A binder for this site on a hemerythrin-like metal-binding protein from Geobacteraceae had to cover a mostly helical surface of mixed chemistry. Aliphatic and aromatic side chains offered nonpolar packing, but they lay among polar and charged groups, which are costly to bury without a partner. All structures and binding outcomes described here were computed, and none has been checked by experiment.

Target sequence: MPSITWCFDYSVGIPEMDQHNQQFIKLVNIICQQFTQGGVESRSVLLNTLVSLSRFHFKYEERWMAKVGYPELSGHKKEHDVFMNRIVSCAEGDAEDDDQLLQFLLDWTLEHLTLHNPKVKPYASECCG

Starting minibinder, 91 residues: MSKKRRKKRKEFKKKINRLLRRLDEMFEEAEDLFDDGDDGEDKPEDPVVRYQDLLDIIREIFRKVRRANPTDRGVRVIIELLEIIIDFLKN

In silico complex, binder last:
């Protein structure tokens, strides 16, 4: 069963954001486990939770990036928008594309943690609140 | 699994969905208030602080779900979701 294990290399150096990312990973793993087992009894609540927590985390992160002057904020926000558009569509649509959704969740999450989030780390020392 | 347990699980899921809608609404209200905060003052109020009342409600639901059937597989998924939401909002 595919899953993502938190690695300290994924840390952005900000405890609040690291905790958000760890909880995000836990949620992605639960969704993958439940959808792979064919029992989609919790599909609606799982996807709605993913939508809500992602929206709040991304907005919180984007505000912090704006405050510290992170130069790639616009590109980072576009990656967030791609994710949000996809999961909102899936939460409101039928379950026909669940296998494609799982592939997207895993691919997007790993790419975000390994390629995009590490660029934030040098700016973590600028965090004052 | 009995019809009673299945019905209770559906009610827990409905409560979680309703709470998620409240969370979204509270966040949208916070964004409207601080979207154009460029007056040179301190940063706007942290949205996480505004969620304390909602967090208390979520903790109460978590407590009720845990008492209902802690070993039922469908209830354990709900418990894990509530733990994720609680830990996410505590910051």
């Amino acid at each position: 069963m595919p899953s993502i294990t938190w690695c300290f290399d994924y840390s952005v150096g900000i405890p609040e954001m690291d905790q958000h990312n760890q909880q995000f990973i836990k949620l992605v793993n639960i969704i993958c486990q439940q959808f792979t087992q064919g029992g989609v009894e919790s599909r609606s609540v799982l996807l709605n939770t993913l939508v809500s927590l992602s929206r709040f985390h991304f907005k919180y992160e984007e505000r912090w990036m704006a405050k510290v002057g992170y130069p790639e904020l616009s590109g980072h926000k576009k990656e967030h928008d791609v994710f949000m558009n996809r999961i909102v569509s899936c939460a409101e649509g039928d379950a026909e594309d669940d296998d494609q959704l799982l592939q997207f969740l895993l691919d997007w999450t790993l790419e975000h943690l390994t390629l995009h989030n590490p660029k934030v780390k040098p700016y973590a020392s600028e965090c004052c609140g | 699994m009995s019809k009673k347990r299945r019905k209770k699980r559906k009610e827990f899921k409905k409560k979680i969905n309703r709470l998620l809608r409240r969370l979204d609404e509270m966040f949208e209200e916070a964004e409207d208030l601080f979207d154009d905060g460029d007056d040179g003052e301190d940063k706007p109020e942290d949205p996480v602080v505004r969620y304390q009342d909602l967090l208390d409600i979520i903790r109460e639901i978590f407590r009720k779900v845990r008492r209902a059937n802690p070993t039922d597989r469908g209830v354990r998924v709900i418990i894990e979701l509530l733990e994720i939401i609680i830990d996410f909002l505590k910051n």

The starting design was the first baseline, and met the target mainly through helices 1 and 3. Each new design was made from the baseline, the best design up to that point, and compared with it. Substitutions always refer to the binder.

Asp24Ser + Phe27His + Ile85Leu ranked worse. In helix 1, Asp24 had formed a hydrogen bond to target Ser52 and a salt bridge with target Arg55, while Phe27 lay against target Phe56 and Lys59. Ile85, in helix 3, had touched target Thr49. The variant could not be placed reliably on the target. Losing a charge pair and making a nonpolar ring polar were both plausible costs, but their effects could not be separated.

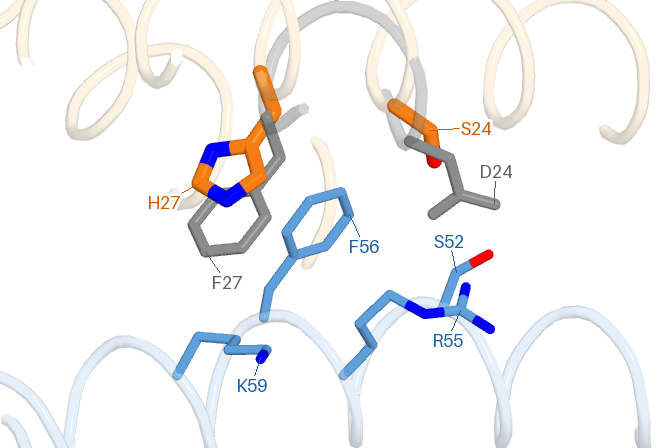
Phe27His and Asp24Ser laid onto the baseline pose near target Ser52, Arg55, Phe56 and Lys59, with old side chains gray, new ones orange and target residues blue. Only one of the repeated predictions is pictured each time, with dashes for its possible hydrogen bonds; the description keeps to bonds found in a majority of the models.

With Asp46Tyr + Ile84Lys, predicted binding was reduced. Loop residue 46, previously without a steady partner, reached target Arg63 as tyrosine. Ile84 had nestled against target Gln23, Lys26 and Leu27, whereas lysine held no lasting contact, perhaps because its charge suited neither the leucine nor the like-charged Lys26. The binder also shifted, and Asp24 lost its hydrogen bond to target Ser52.

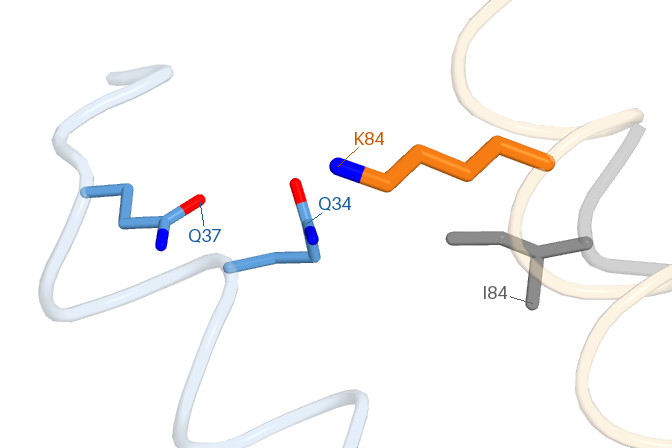
Ile84Lys, with the old binder laid onto the new pose and target Gln34 and Gln37 shown.

Asn69Asp + Asp87Asn + Asn91Val ranked better and became the baseline. Loop position 69 had no steady contact in either form. Asn87, in helix 3, kept the aspartate's backbone hydrogen bond to target Gln19 and its packing on target Gln23, without the charge. The terminal Val91 still touched target Glu16 and met Gln19 through packing instead of a hydrogen bond. Elsewhere, binder Glu31 gained a salt bridge with target Lys59. Removing a negative charge near target Glu16 may have helped, though no substitution was tested alone.

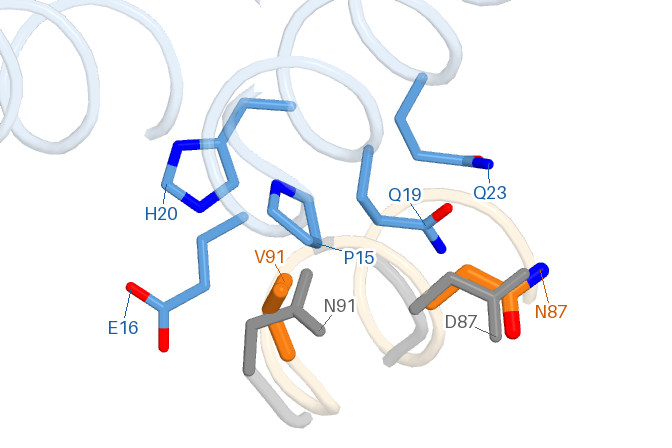
Asn91Val and Asp87Asn beside target Glu16, Gln19, His20 and Gln23.

Leu20Ala + Phe88Met was predicted to bind worse. Leu20, in helix 1, had covered target Asn48, Thr49 and Ser52, and the much shorter alanine held none of them. Phe88, in helix 3, had sat among target His20, Gln23, Leu53, Phe56 and His57. Methionine kept most of these and added a backbone hydrogen bond to His20, but missed Phe56. Binder Arg9 and Lys13 also lost contacts with target Glu41. Both substitutions removed nonpolar bulk, so either could have been responsible.

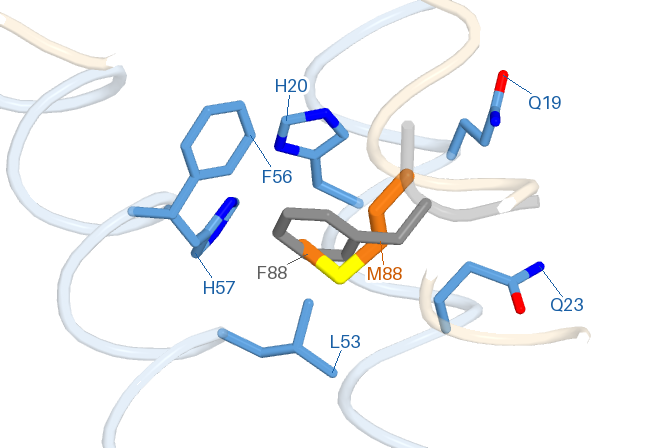
Phe88Met among target His20, Gln23, Leu53, Phe56 and His57.

Gly74Arg alone reduced predicted binding. The helix 3 glycine had made no steady contact, and arginine only grazed target Glu41. The binder moved, Arg9 lost its salt bridge with that glutamate, and Lys13 came away from target Ser42 and Val45. The long side chain apparently disturbed an existing arrangement without forming a useful charge pair of its own.

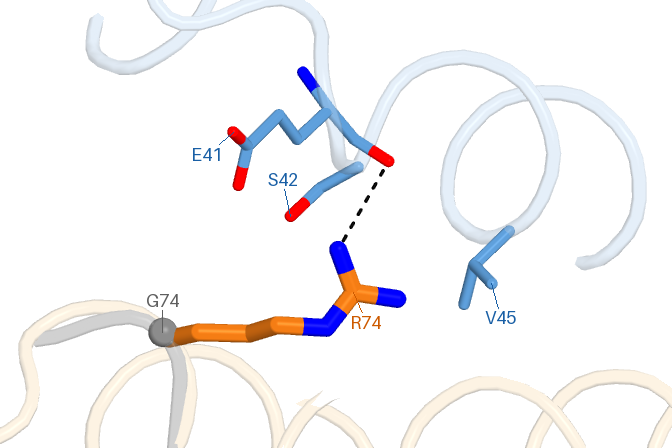
Gly74Arg near target Glu41, Ser42 and Val45.

Arg9Lys + Val91Leu ranked below the baseline. Lysine preserved the salt bridge from helix 1 to target Glu41, but Leu91 lost the valine's packing on target Glu16 and Gln19. Binder Lys13 also gave up its own salt bridge with Glu41 and its packing on target Ser42 and Val45. Two conservative substitutions thus came with losses at both ends of the interface.

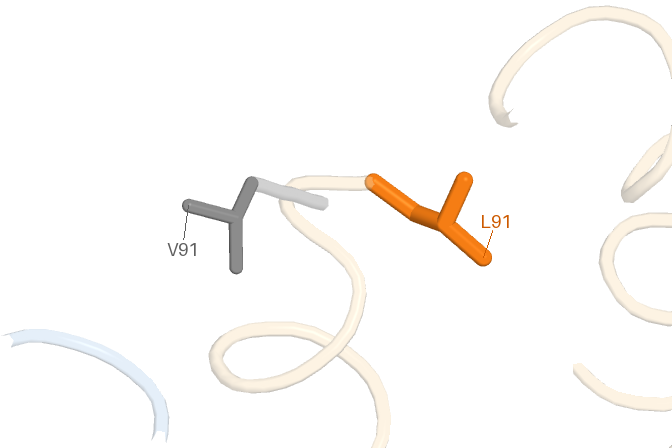
Val91Leu, with the old binder laid onto the new pose and no target residue close enough to draw.

Predicted binding improved with Leu23Phe + Tyr51Phe, and both were carried forward. In helix 1, Leu23 had only brushed target Leu53, whereas the larger phenylalanine lay against target Ser52 and Phe56. Position 51, in helix 2, stayed on Phe56 after shedding its hydroxyl. A fuller, less polar enclosure of that target ring was a likely explanation, even though binder Glu31 and Val91 lost packing on target Lys59 and Gln19, respectively.

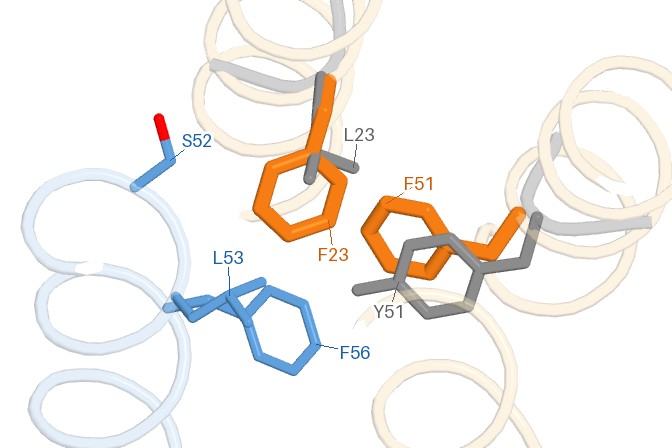
Leu23Phe and Tyr51Phe around target Ser52, Leu53 and Phe56.

Glu31Val + Glu83Phe + Phe88Lys ranked far worse. Glu31, in a loop, and Glu83, in helix 3, had made only glancing contact with target Lys59 and Gln23, respectively. Phe88 had been far more engaged, and lysine put a charge where its ring had met target Leu53, Phe56 and two histidines. That was the likeliest cause, but the model gave no dependable complex in which to examine it.

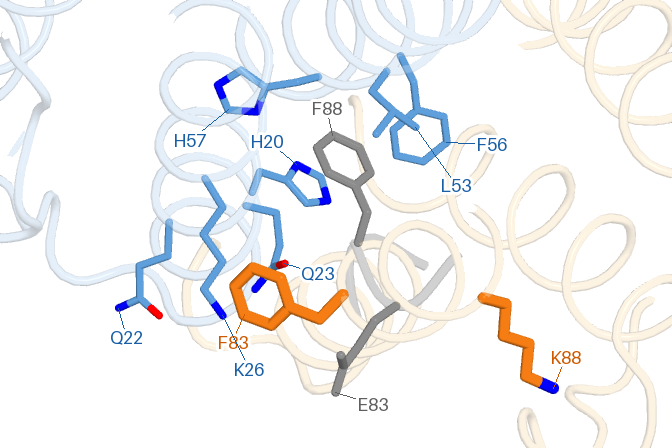
Phe88Lys and Glu83Phe laid onto the baseline pose near target His20, Gln23, Lys26, Leu53, Phe56 and His57.

Predicted binding was greatly reduced by Arg9Lys + Phe23Glu + Ile84Val. Glu23 retained none of the phenylalanine's packing on target Ser52 and Phe56, as might be expected of a carboxylate facing an aromatic ring. The shorter Val84 still touched target Gln23 and Lys26 but no longer reached Leu27. The binder settled differently, with both Lys9 and Lys13 losing their hold on target Glu41. New contacts from binder Leu54 and Ile57 did not compensate.

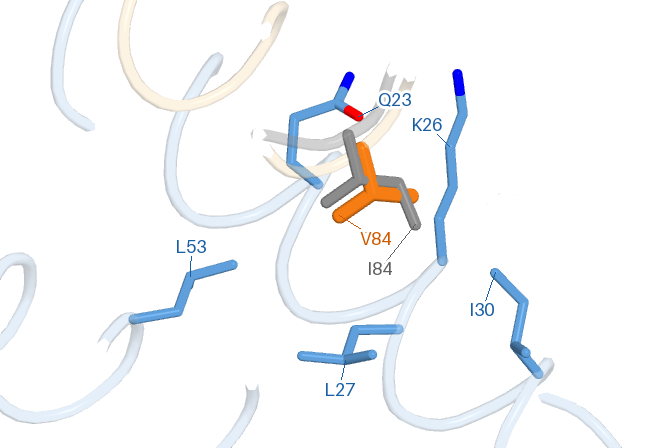
Ile84Val beside target Gln23, Lys26 and Leu27.

Val77Ala + Ile85Asn was predicted to bind far worse. These helix 3 residues had rested on target Gln34 and Thr49, respectively, and the variant had no well-defined placement. Alanine removed bulk and asparagine introduced a polar amide, so the pair may have weakened both the helix's nonpolar face and its packing within the binder.

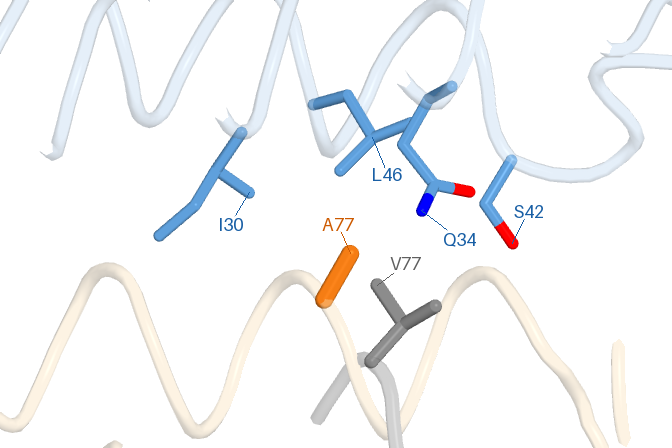
Val77Ala near target Ile30, Gln34, Ser42 and Leu46.

Ile84Tyr + Phe88Met + Lys90Asp also ranked far worse. Lys90, near the binder's C-terminus, had scarcely touched target Gln19, but the other two positions had packed extensively. Tyrosine may have been too large for the isoleucine's place beside target Lys26 and Leu27, while methionine again removed the ring at 88. With no trustworthy bound structure, these explanations remained tentative.

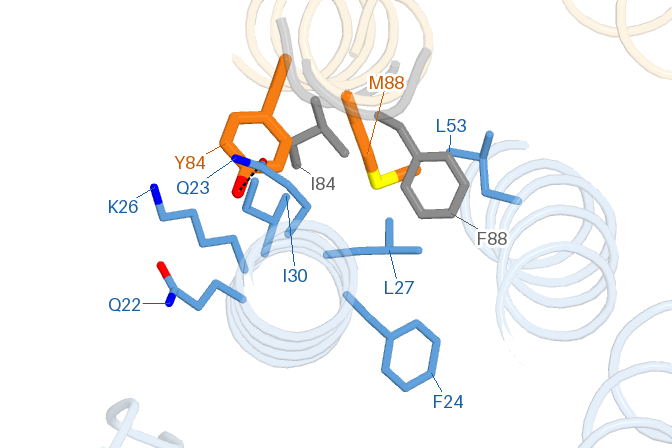
Phe88Met and Ile84Tyr laid onto the baseline pose near target Gln23, Lys26, Leu27 and Leu53.

The single substitution Gly37Leu was predicted to bind worse. The loop glycine had lacked a steady partner, while leucine reached target Phe56, Lys59 and Tyr60. Binder Phe27 lost its packing on target Arg55, but the contacts did not clearly explain the result. The loop may have needed glycine's backbone freedom more than it needed another nonpolar side chain.

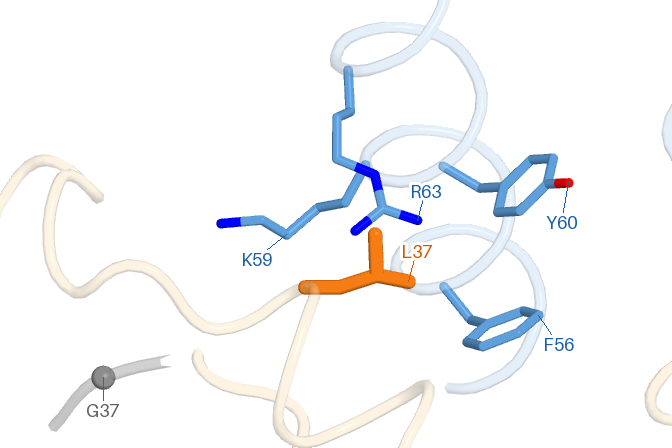
Gly37Leu, with the old binder laid onto the new pose beside target Phe56, Lys59, Tyr60 and Arg63.

Leu20Arg ranked far below the baseline. Leucine had packed on target Asn48 and Thr49, but arginine found no steady partner. The binder shifted, and both Arg9 and Lys13 lost their salt bridges with target Glu41. Together with the earlier alanine design, this suggested that a medium-sized nonpolar side chain here kept helix 1 seated, even though its target neighbors were polar.

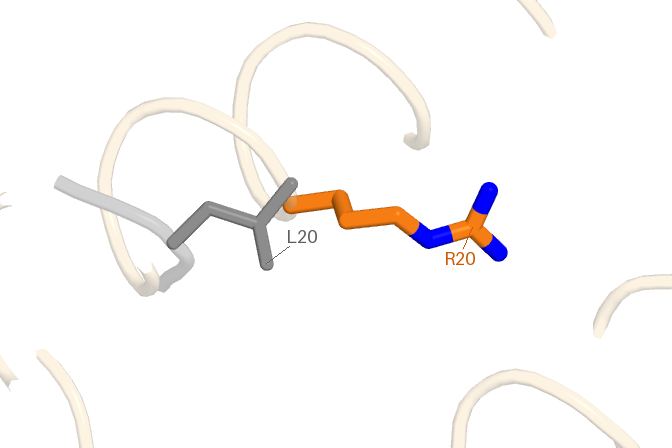
Leu20Arg, with the old binder laid onto the new pose and no target residue within drawing range.

Phe27Met improved predicted binding and entered the baseline. The phenylalanine had touched target Arg55, Phe56 and Lys59, and methionine kept the first two. Meanwhile, binder Phe34, in the loop after helix 1, gained contact with target Phe56. The narrower, flexible side chain may have made room for that ring while keeping the region nonpolar, which the earlier histidine at 27 would have done less well.

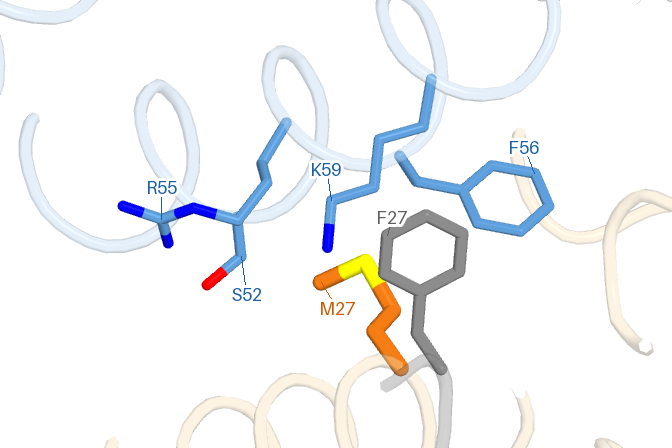
Phe27Met beside target Ser52, Arg55, Phe56 and Lys59.

With Phe34Leu + Asp42Pro, the design ranked worse. Binder Phe34 had spanned target Phe56, Lys59, Tyr60 and Arg63, with a backbone hydrogen bond to the arginine. Leucine retained only the packing on Arg63. Loop position 42 had no steady contact before or after. The lost aromatic surface was a plausible cause, although proline could also have reshaped the loop.

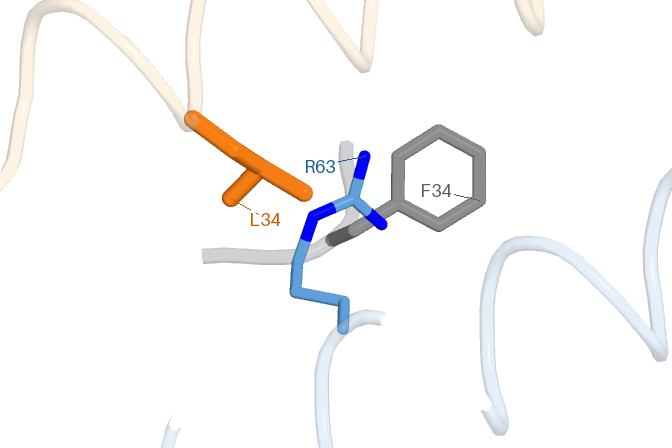
Phe34Leu, with the old binder laid onto the new pose next to target Arg63.

Phe34Leu + Pro47Ala + Ile85Leu reduced predicted binding. This time Leu34 touched the same target residues as phenylalanine, but again lacked the backbone hydrogen bond to target Arg63. Position 47, in helix 2, remained without a steady contact, and Leu85 met target Leu53 instead of Thr49. The binder shifted, pulling Lys13 and Ile16 off target Val45. The shared loss at 34 hinted that phenylalanine positioned the loop better, though Phe34Leu was never tested alone.

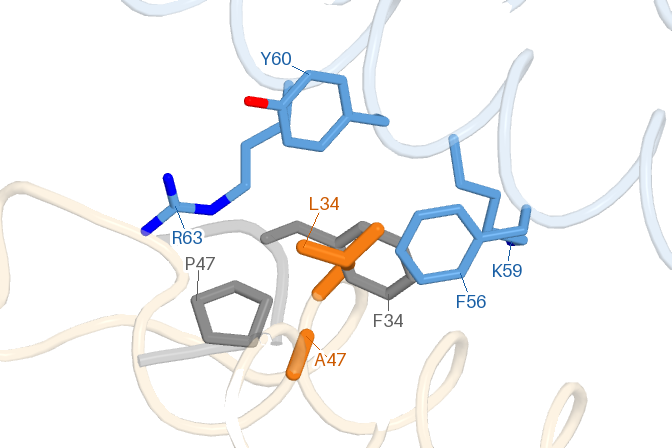
Phe34Leu and Pro47Ala, shown with target Phe56, Lys59, Tyr60 and Arg63.

The best design overall carried Leu23Phe + Phe27Met + Tyr51Phe + Asn69Asp + Asp87Asn + Asn91Val. It ranked far better than the start, and its interface was modeled with confidence.

Final sequence: MSKKRRKKRKEFKKKINRLLRRFDEMMEEAEDLFDDGDDGEDKPEDPVVRFQDLLDIIREIFRKVRRADPTDRGVRVIIELLEIIINFLKV

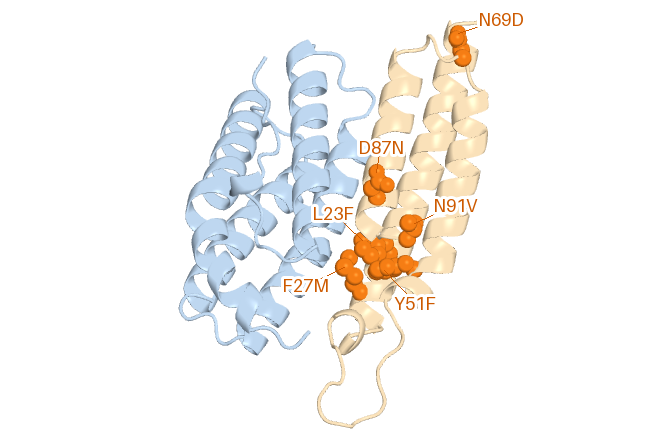
The whole final complex, with the target pale blue, the binder pale orange and side chains that differ from the start as orange spheres.

The predictions favored a binder that enclosed target Phe56 in nonpolar side chains: phenylalanine at binder positions 23, 34, 51 and 88, with flexible methionine at 27. They also favored keeping binder Leu20 over target Asn48 and Thr49, and the helix 3 row of Val77, Leu81, Ile84 and Ile85, though Leu81 was never varied and the rest changed only in combinations. Polar contacts bordered this packing. Binder Arg9 and Lys13 paired with target Glu41, and binder Asp24 hydrogen-bonded to target Ser52. In the binder's loop, the untested Asp35 paired with target Arg63, and Asp36 and Asp38 with target Lys67. The predictions disfavored designs that put charges at binder positions 20, 23, 84 or 88, shrank the packing residues at 20, 34, 77, 84 or 88, or replaced Gly37 or Gly74 with a bulky side chain.